# Mutating a minibinder against a MobF family relaxase

The target is a MobF family relaxase from Enterobacterales.

Target sequence: MLSIAPIAGSGAGYYTAQDNYYFLGSMQSRWLGEGAKSLQLEGPVDAFLLDELIAGRLPNGVSLERMEGGINVHRSGYDLTLSAPKSVSVLIALYGESRLLEAHNQAVEVVSREIESLTGTRIMRDGVSQHVHTGKMVAAAFNHDTSRALDPPIHKHLLLLNMTEKEGHWSTLSSD

Starting binder sequence: MSRPSLFSPAGRRELRRRADRFYDLIRAIARGDDDALEEYMRLTGAVDDDELRASFLAMRAKFKAANN

Folding the sequences together gives this model.
């Protein structure tokens, strides 16, 4: 099951929640997406860089921050949670081989490519606003391991950050 | 012909459908559906991964033994 929610701790606050929510109980983290590669974000997720991106500050010096009344109102992005149904979690945990657990992670990768293909931004052209696909997401993936127990079900978080790039220009994500 | 945006209603439905398909296939494999196994291998690009096939078949055998 896939659920989509705003990332907790929007751009006005500290990302202290990620130290307790996304990283706590996580055994693995990694950057994903062609946008992340463009920012040279690869491998395990660094918490400081993640906090910067949530605020809208990019490591290449670009800022998507938007200050209103002294508060950064940049929206951080979306937490896309893939939760295996309990029946599937039981099959993998009790009856699966280690190779099968790795294959579950490959399914997440396939879904992430679909998410990237839908990634886009809004542009203004001659006074007309239109959505264009960029295919360049910046995302951080986390596997939650709650004390090696499978209660609750297996969860994988894909933090899709509110940024994308087209032809050298960084901007926020849009929907149609 | 245009693809929906990521967070349009159509885009969200498509993402949910794709994610749920993998979980449906795993349950079907456990129940003995060989077509589901091949579809899973095709969708993940693992058609030549004999170790993964063996892992699914081992899961199926264990599940069947526990639920007979």
């Amino acid at each position: 099951m896939l659920s989509i929610a705003p990332i907790a701790g929007s751009g006005a606050g500290y990302y202290t929640a990620q130290d307790n929510y996304y990283f706590l109980g996580s055994m693995q983290s990694r950057w994903l997406g062609e946008g992340a590669k463009s920012l040279q974000l690869e491998g395990p997720v660094d918490a400081f860089l993640l906090d910067e991106l949530i605020a809208g500050r990019l490591p290449n010096g670009v800022s998507l921050e938007r200050m209103e009344g002294g508060i950064n109102v940049h929206r951080s992005g979306y937490d896309l949670t893939l939760s295996a149904p309990k029946s599937v979690s039981v099959l993998i945990a009790l009856y699966g081989e280690s190779r099968l657990l790795e294959a579950h992670n490959q399914a997440v990768e396939v879904v992430s490519r679909e998410i990237e293909s839908l990634t886009g931004t809004r542009i203004m052209r001659d006074g007309v606003s239109q959505h264009v696909h960029t295919g360049k997401m910046v995302a951080a993936a986390f596997n939650h391991d709650t004390s090696r127990a499978l209660d609750p079900p297996i969860h994988k978080h894909l933090l899709l950050l509110n940024m994308t790039e087209k032809e050298g220009h960084w901007s926020t994500l849009s929907s149609d | 012909m245009s693809r929906p945006s990521l967070f349009s209603p159509a885009g969200r439905r498509e993402l949910r459908r794709r994610a749920d398909r993998f979980y449906d296939l795993i349950r079907a494999i456990a129940r003995g559906d060989d077509d589901a196994l091949e579809e899973y291998m095709r969708l993940t690009g693992a058609v030549d991964d004999d170790e993964l096939r063996a892992s699914f078949l081992a899961m199926r055998a264990k599940f069947k033994a526990a639920n007979n």

All structures and outcomes here are computed predictions, and no binding has been measured.

## Trial 1: Met59Ser

What does Met59Ser do in the binder's third helix?

Result: The variant is predicted to bind more weakly. Met59 lies against target Leu91, Tyr95 and Leu100, whereas the serine variant cannot be placed reliably. Serine is probably too small and polar to cover this hydrophobic patch. The starting design remains the template, the best design so far.

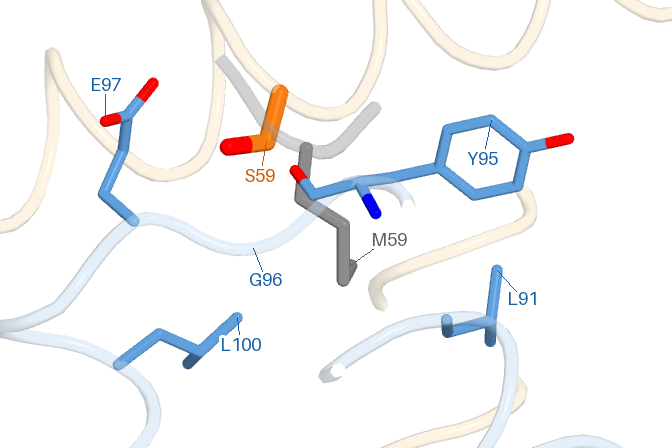
Met59Ser overlaid on the template's pose near target Leu91, Tyr95 and Leu100, with the old side chain gray, the new one orange and target residues blue. Dashes in these pictures mark polar contacts in a single prediction; the text follows the consensus of the predictions, so the two can differ.

## Trial 2: Leu15Tyr + Arg18Ile + Tyr23Phe

How does Leu15Tyr + Arg18Ile + Tyr23Phe fare in the first helix?

Result: Predicted binding is about the same, so the template stays. Tyr15 keeps target Leu2, Ile115 and Leu118 but leaves Glu114, which Ile18 touches without arginine's salt bridge. Phe23 occupies much the same site as tyrosine, trading target Ser83 for Leu82. Neither the bridge nor the Tyr23 hydroxyl seems essential, although opposing effects could cancel.

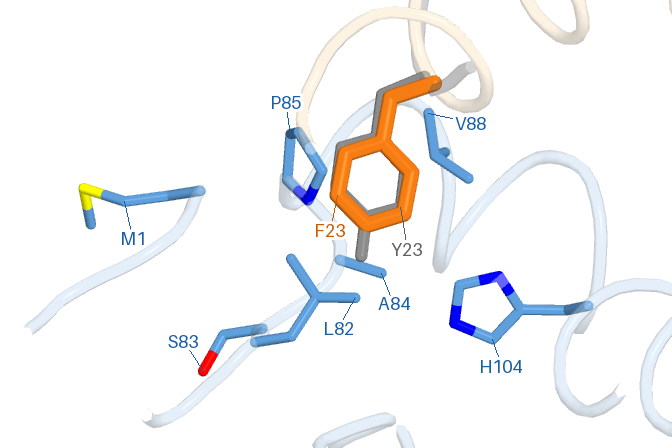
Tyr23Phe among target Leu82, Ala84, Pro85, Val88 and His104.

## Trial 3: Asn67His

Does Asn67His, near the binder's C-terminus, matter?

Result: It is predicted to be tolerated, without gain, and is not kept. Both side chains only graze target Tyr95, which probably explains the indifference.

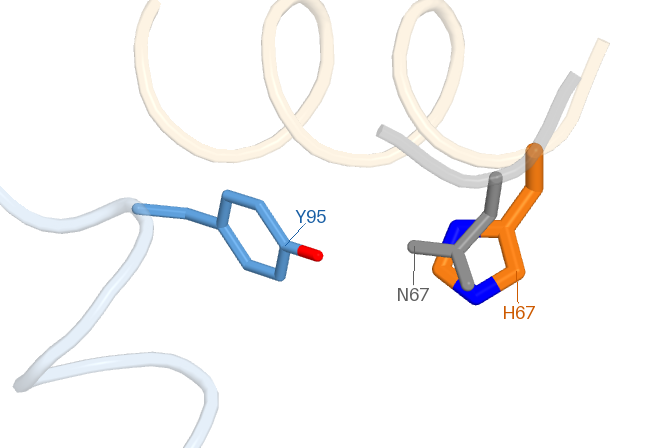
Asn67His beside target Tyr95.

## Trial 4: Leu15Ile

What follows from Leu15Ile in the first helix?

Result: The modelled interface improves, and this becomes the template. Both isomers touch target Leu2, Glu114, Ile115 and Leu118. Elsewhere, binder Ser8 meets target Asp176 and Tyr23 hydrogen-bonds to target His104, while Asp20 loses its bond to the target's Met1 backbone. Branching closer to the backbone may fit this largely hydrophobic patch better, though the unchanged partners do not establish why.

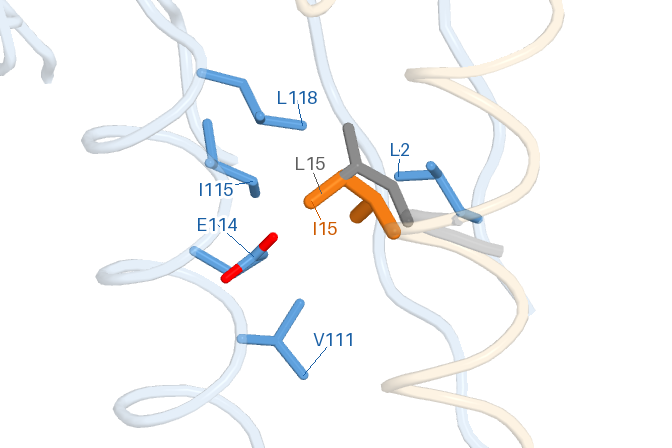
Leu15Ile among target Leu2, Glu114, Ile115 and Leu118.

## Trial 5: Glu14Asp

What happens when Glu14Asp shortens an acidic side chain in the first helix?

Result: The mutation is computed to be neutral and is set aside. Glu14 sits near the like-charged target Glu114, while Asp14 makes no lasting contact. Any relief from repulsion may be small, or offset by binder Ser8 leaving target Asp176.

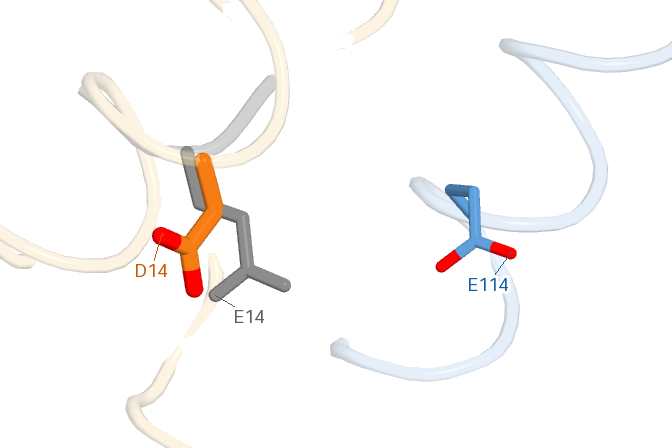
Glu14Asp near target Glu114.

## Trial 6: Arg3Tyr + Asp20Tyr + Tyr40Met

How does Arg3Tyr + Asp20Tyr + Tyr40Met, spanning the N-terminal loop and two helices, affect the design?

Result: It is predicted to bind far more weakly and is dropped. Tyr3 touches target Leu118 and His133 but lacks arginine's salt bridge to Glu114 and hydrogen bonds to Ser117 and His133. Met40 loses tyrosine's hydrogen bond to the target's Ala103 backbone, and binder Leu6 loses its backbone bond to target Leu118. The polar losses plausibly outweigh new packing, including Tyr20 against target Met1, but no single mutation can be blamed.

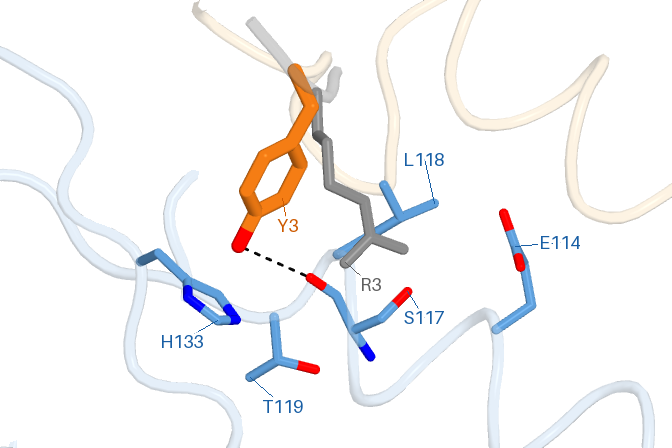
Arg3Tyr near target Glu114, Ser117, Leu118 and His133.

## Trial 7: Ala19Leu

What comes of enlarging a first-helix side chain with Ala19Leu?

Result: The variant is predicted to bind more tightly and becomes the template. Alanine reaches only target Val111, while leucine also reaches Met1 and Leu82, probably burying more hydrophobic surface. Binder Tyr23 also gains a hydrogen bond to the target's Ala84 backbone.

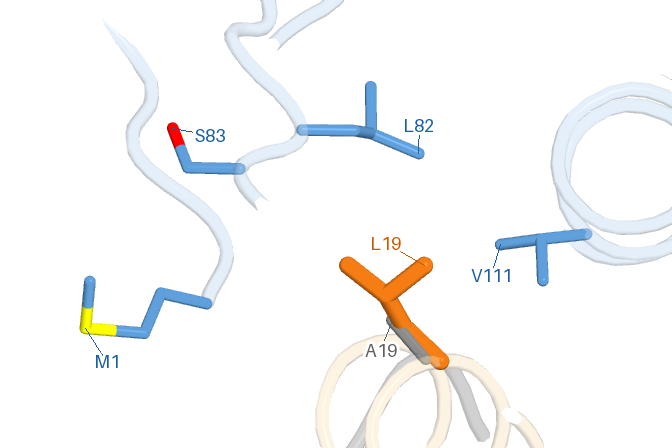
Ala19Leu among target Met1, Leu82 and Val111.

## Trial 8: Arg16Val + Leu52Trp + Ser55Trp

What does Arg16Val + Leu52Trp + Ser55Trp do across the first and third helices?

Result: The modelled interface deteriorates sharply, so the template stays. Val16 rests on target Leu2, Trp52 on Arg99 and Ala103, and Trp55 on Arg99 and Leu100. However, binder Phe56 and Met59 both lose target Leu100, and Met59 also loses Leu91. The bulky rings may prop the third helix away from that patch, though their effect is not isolated.

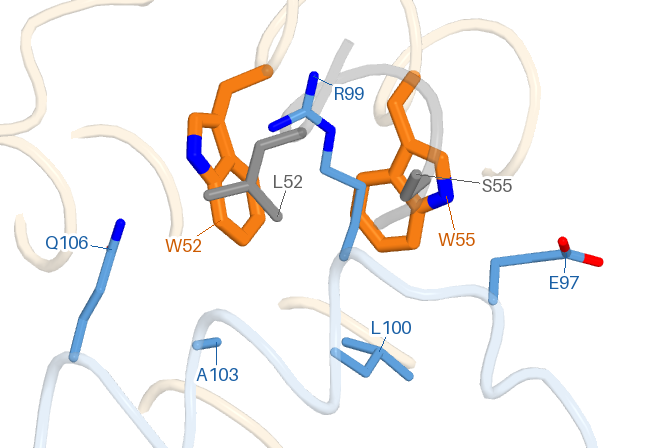
Leu52Trp + Ser55Trp near target Arg99, Leu100 and Ala103.

## Trial 9: Phe22Trp

How does the larger ring of Phe22Trp fare in the first helix?

Result: It is predicted to be severely damaging and is discarded. Phe22 covers target Ala107, Val110 and Val111. Tryptophan gives up Val111 for Gln106 and a hydrogen bond to the target's Ala103 backbone, and contacts shift as far away as the binder's N-terminal loop. The ring may reseat the helix at a cost that the new bond cannot repay.

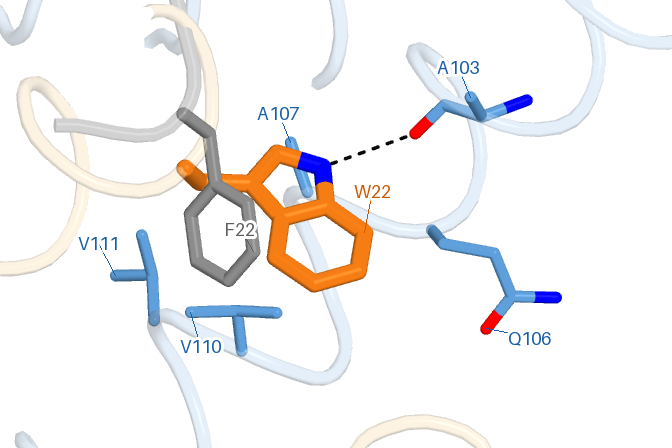
Phe22Trp beside target Ala103, Gln106, Ala107, Val110 and Val111.

## Trial 10: Glu51Asp

Does Glu51Asp in the third helix make a difference?

Result: Predicted binding hardly changes, and the template stays. Glu51 only brushes target Arg99 and Asp51 has no consistent partner, so there seems little to lose.

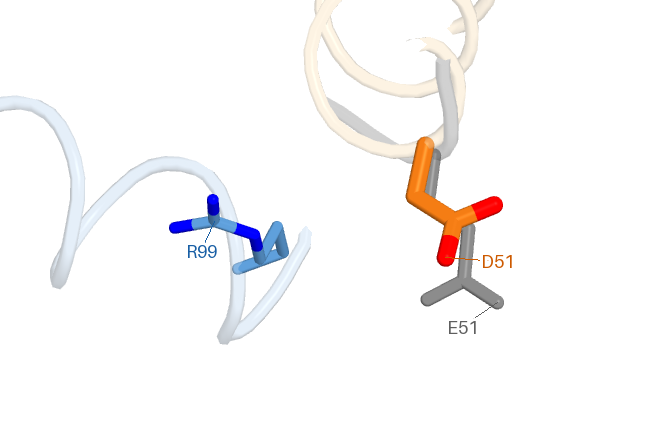
Glu51Asp near target Arg99.

## Trial 11: Thr44Ile

Does Thr44Ile in the second helix matter?

Result: The mutation is computed to be favorable and joins the template. Threonine touches target Ala107, and isoleucine extends to Gln106 as well. A larger, nonpolar side chain probably covers this target helix better, even though binder Leu19 leaves target Met1 and Tyr23 loses its hydrogen bond to target His104.

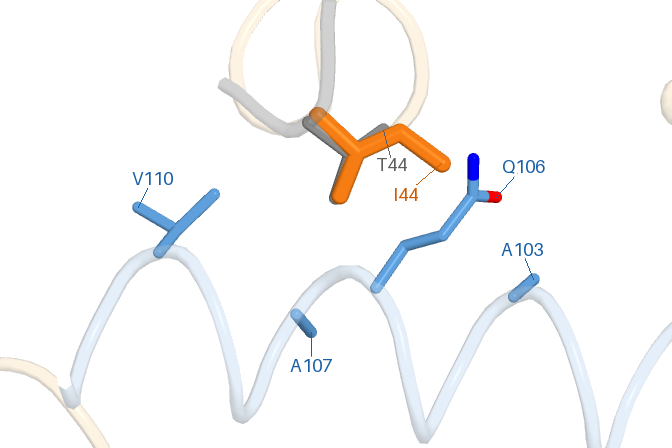
Thr44Ile beside target Gln106 and Ala107.

## Trial 12: Ser5Lys + Glu14Arg + Phe63Tyr

What is the combined effect of Ser5Lys + Glu14Arg + Phe63Tyr?

Result: The design is predicted to bind more tightly, and all three enter the template. In the first helix, Arg14 replaces an unengaged glutamate, forming a salt bridge with target Glu114 and leaning on Leu118. In the loop, Lys5 trades a hydrogen bond to the target's Ser175 backbone for contact with His131, near the like-charged Arg122. In the third helix, Tyr63 keeps target Leu91 and Tyr95. The salt bridge is a plausible contributor, but credit belongs to the set.

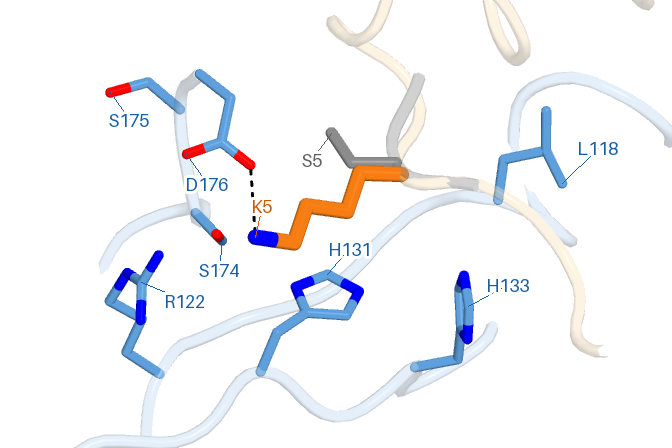
Ser5Lys near target Arg122, His131 and Ser175.

## Trial 13: Asp49Lys

What happens when Asp49Lys reverses a charge in the loop before the third helix?

Result: The change is computed to be unfavorable and is not kept. Asp49 forms a salt bridge with target Arg99, whereas lysine finds no stable partner. Binder Tyr23 also swaps hydrogen bonds to the target's Ser83 and Ala84 backbone for one to His104. The lost charge pair is the likeliest cause.

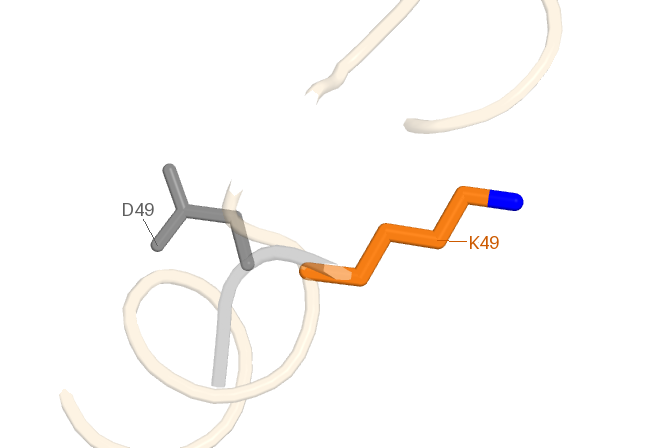
Asp49Lys with the old binder overlaid on the new pose and no target residue close enough to draw.

## Trial 14: Arg12Tyr

How does Arg12Tyr fare early in the first helix?

Result: The modelled interface is about as good as before, and the template stays. Arginine touches target Ile4, while tyrosine lies against Leu2 and hydrogen-bonds to its backbone. Binder Phe7 exchanges target Ile4 for Ser175, so gains and losses may balance.

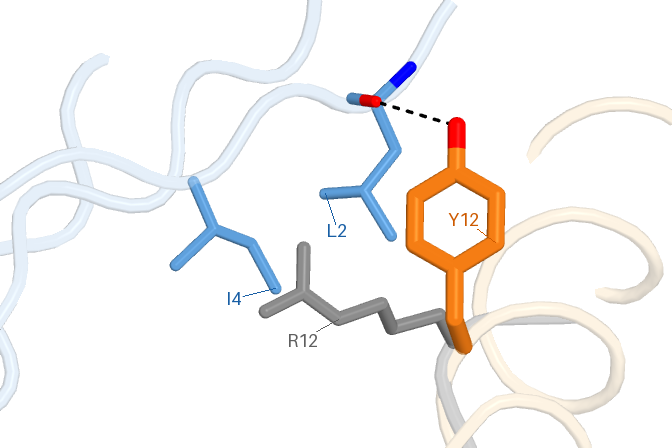
Arg12Tyr beside target Leu2 and Ile4.

## Trial 15: Phe7Met + Ile15Glu + Arg18Glu

What does Phe7Met + Ile15Glu + Arg18Glu do in the N-terminal loop and first helix?

Result: The variant is predicted to bind far more weakly and is dropped. Its position on the target is uncertain, so only the old contacts offer clues. Phe7 rests on target Ile4 and Tyr78, Ile15 covers the hydrophobic patch beside target Glu114, and Arg18 skims target Val111. Burying Glu15 would probably be costly, and both new acids could repel Glu114. Losing the aromatic ring may also contribute.

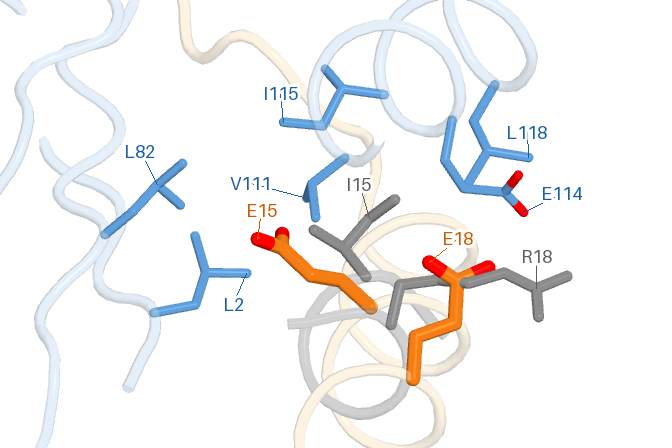
Ile15Glu + Arg18Glu overlaid on the template's pose near target Leu2, Val111, Glu114, Ile115 and Leu118.

## Trial 16: Leu19Ala

What happens when Leu19Ala restores the original residue?

Result: The reversal is predicted to be tolerated, with no clear change, and the template keeps leucine. Alanine scarcely reaches target Leu82 and Val111, which leucine covers, and binder Tyr23 loses its bonds to the target's Ser83 and Ala84 backbone. The contacts do not explain why this costs so little. Leucine's earlier benefit may depend on the surrounding sequence.

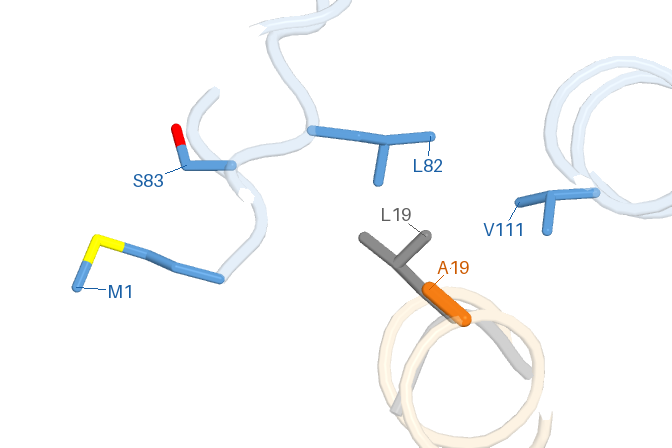
Leu19Ala near target Leu82, Ser83 and Val111.

## Which design is best overall?

The best carries Ser5Lys + Glu14Arg + Leu15Ile + Ala19Leu + Thr44Ile + Phe63Tyr. It is predicted to bind far more tightly than the starting design, and its interface is modelled with confidence.

Final binder sequence: MSRPKLFSPAGRRRIRRRLDRFYDLIRAIARGDDDALEEYMRLIGAVDDDELRASFLAMRAKYKAANN

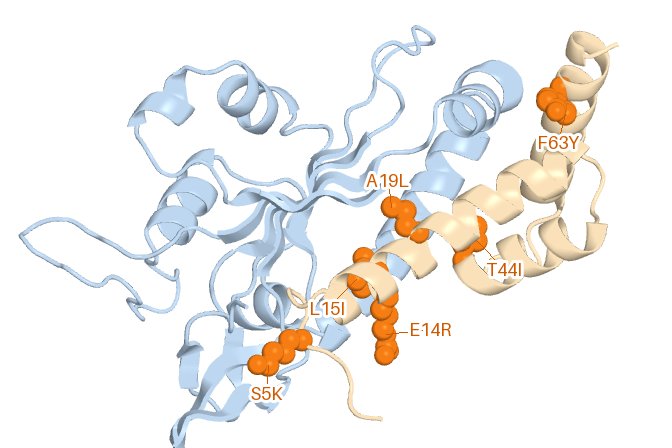
The final complex, with the target pale blue, the binder pale orange and side chains that differ from the start as orange spheres.

## What does this target want from a binder?

The predictions favor a closely fitted hydrophobic face. Isoleucine suits binder position 15, against target Leu2, Ile115 and Leu118, and position 44, against target Gln106 and Ala107. Phenylalanine is preferred to tryptophan at 22, and methionine to serine at 59. Binder positions 23 and 63 appear to accept either phenylalanine or tyrosine, while leucine at 19 helps in one setting but seems dispensable in another.

Around that face, the predictions favor complementary polar groups: an acid at binder position 49 for target Arg99 and, judging only from combined mutations, arginine at 14 for target Glu114 and hydrogen bonds from binder Arg3 and Tyr40.

They argue against a small polar residue at 59, lysine at 49 and extra bulk at 22. Combinations placing tryptophans at 52 and 55, or acids at 15 and 18, are also best avoided. Added contacts appear to be worth little when they displace existing packing.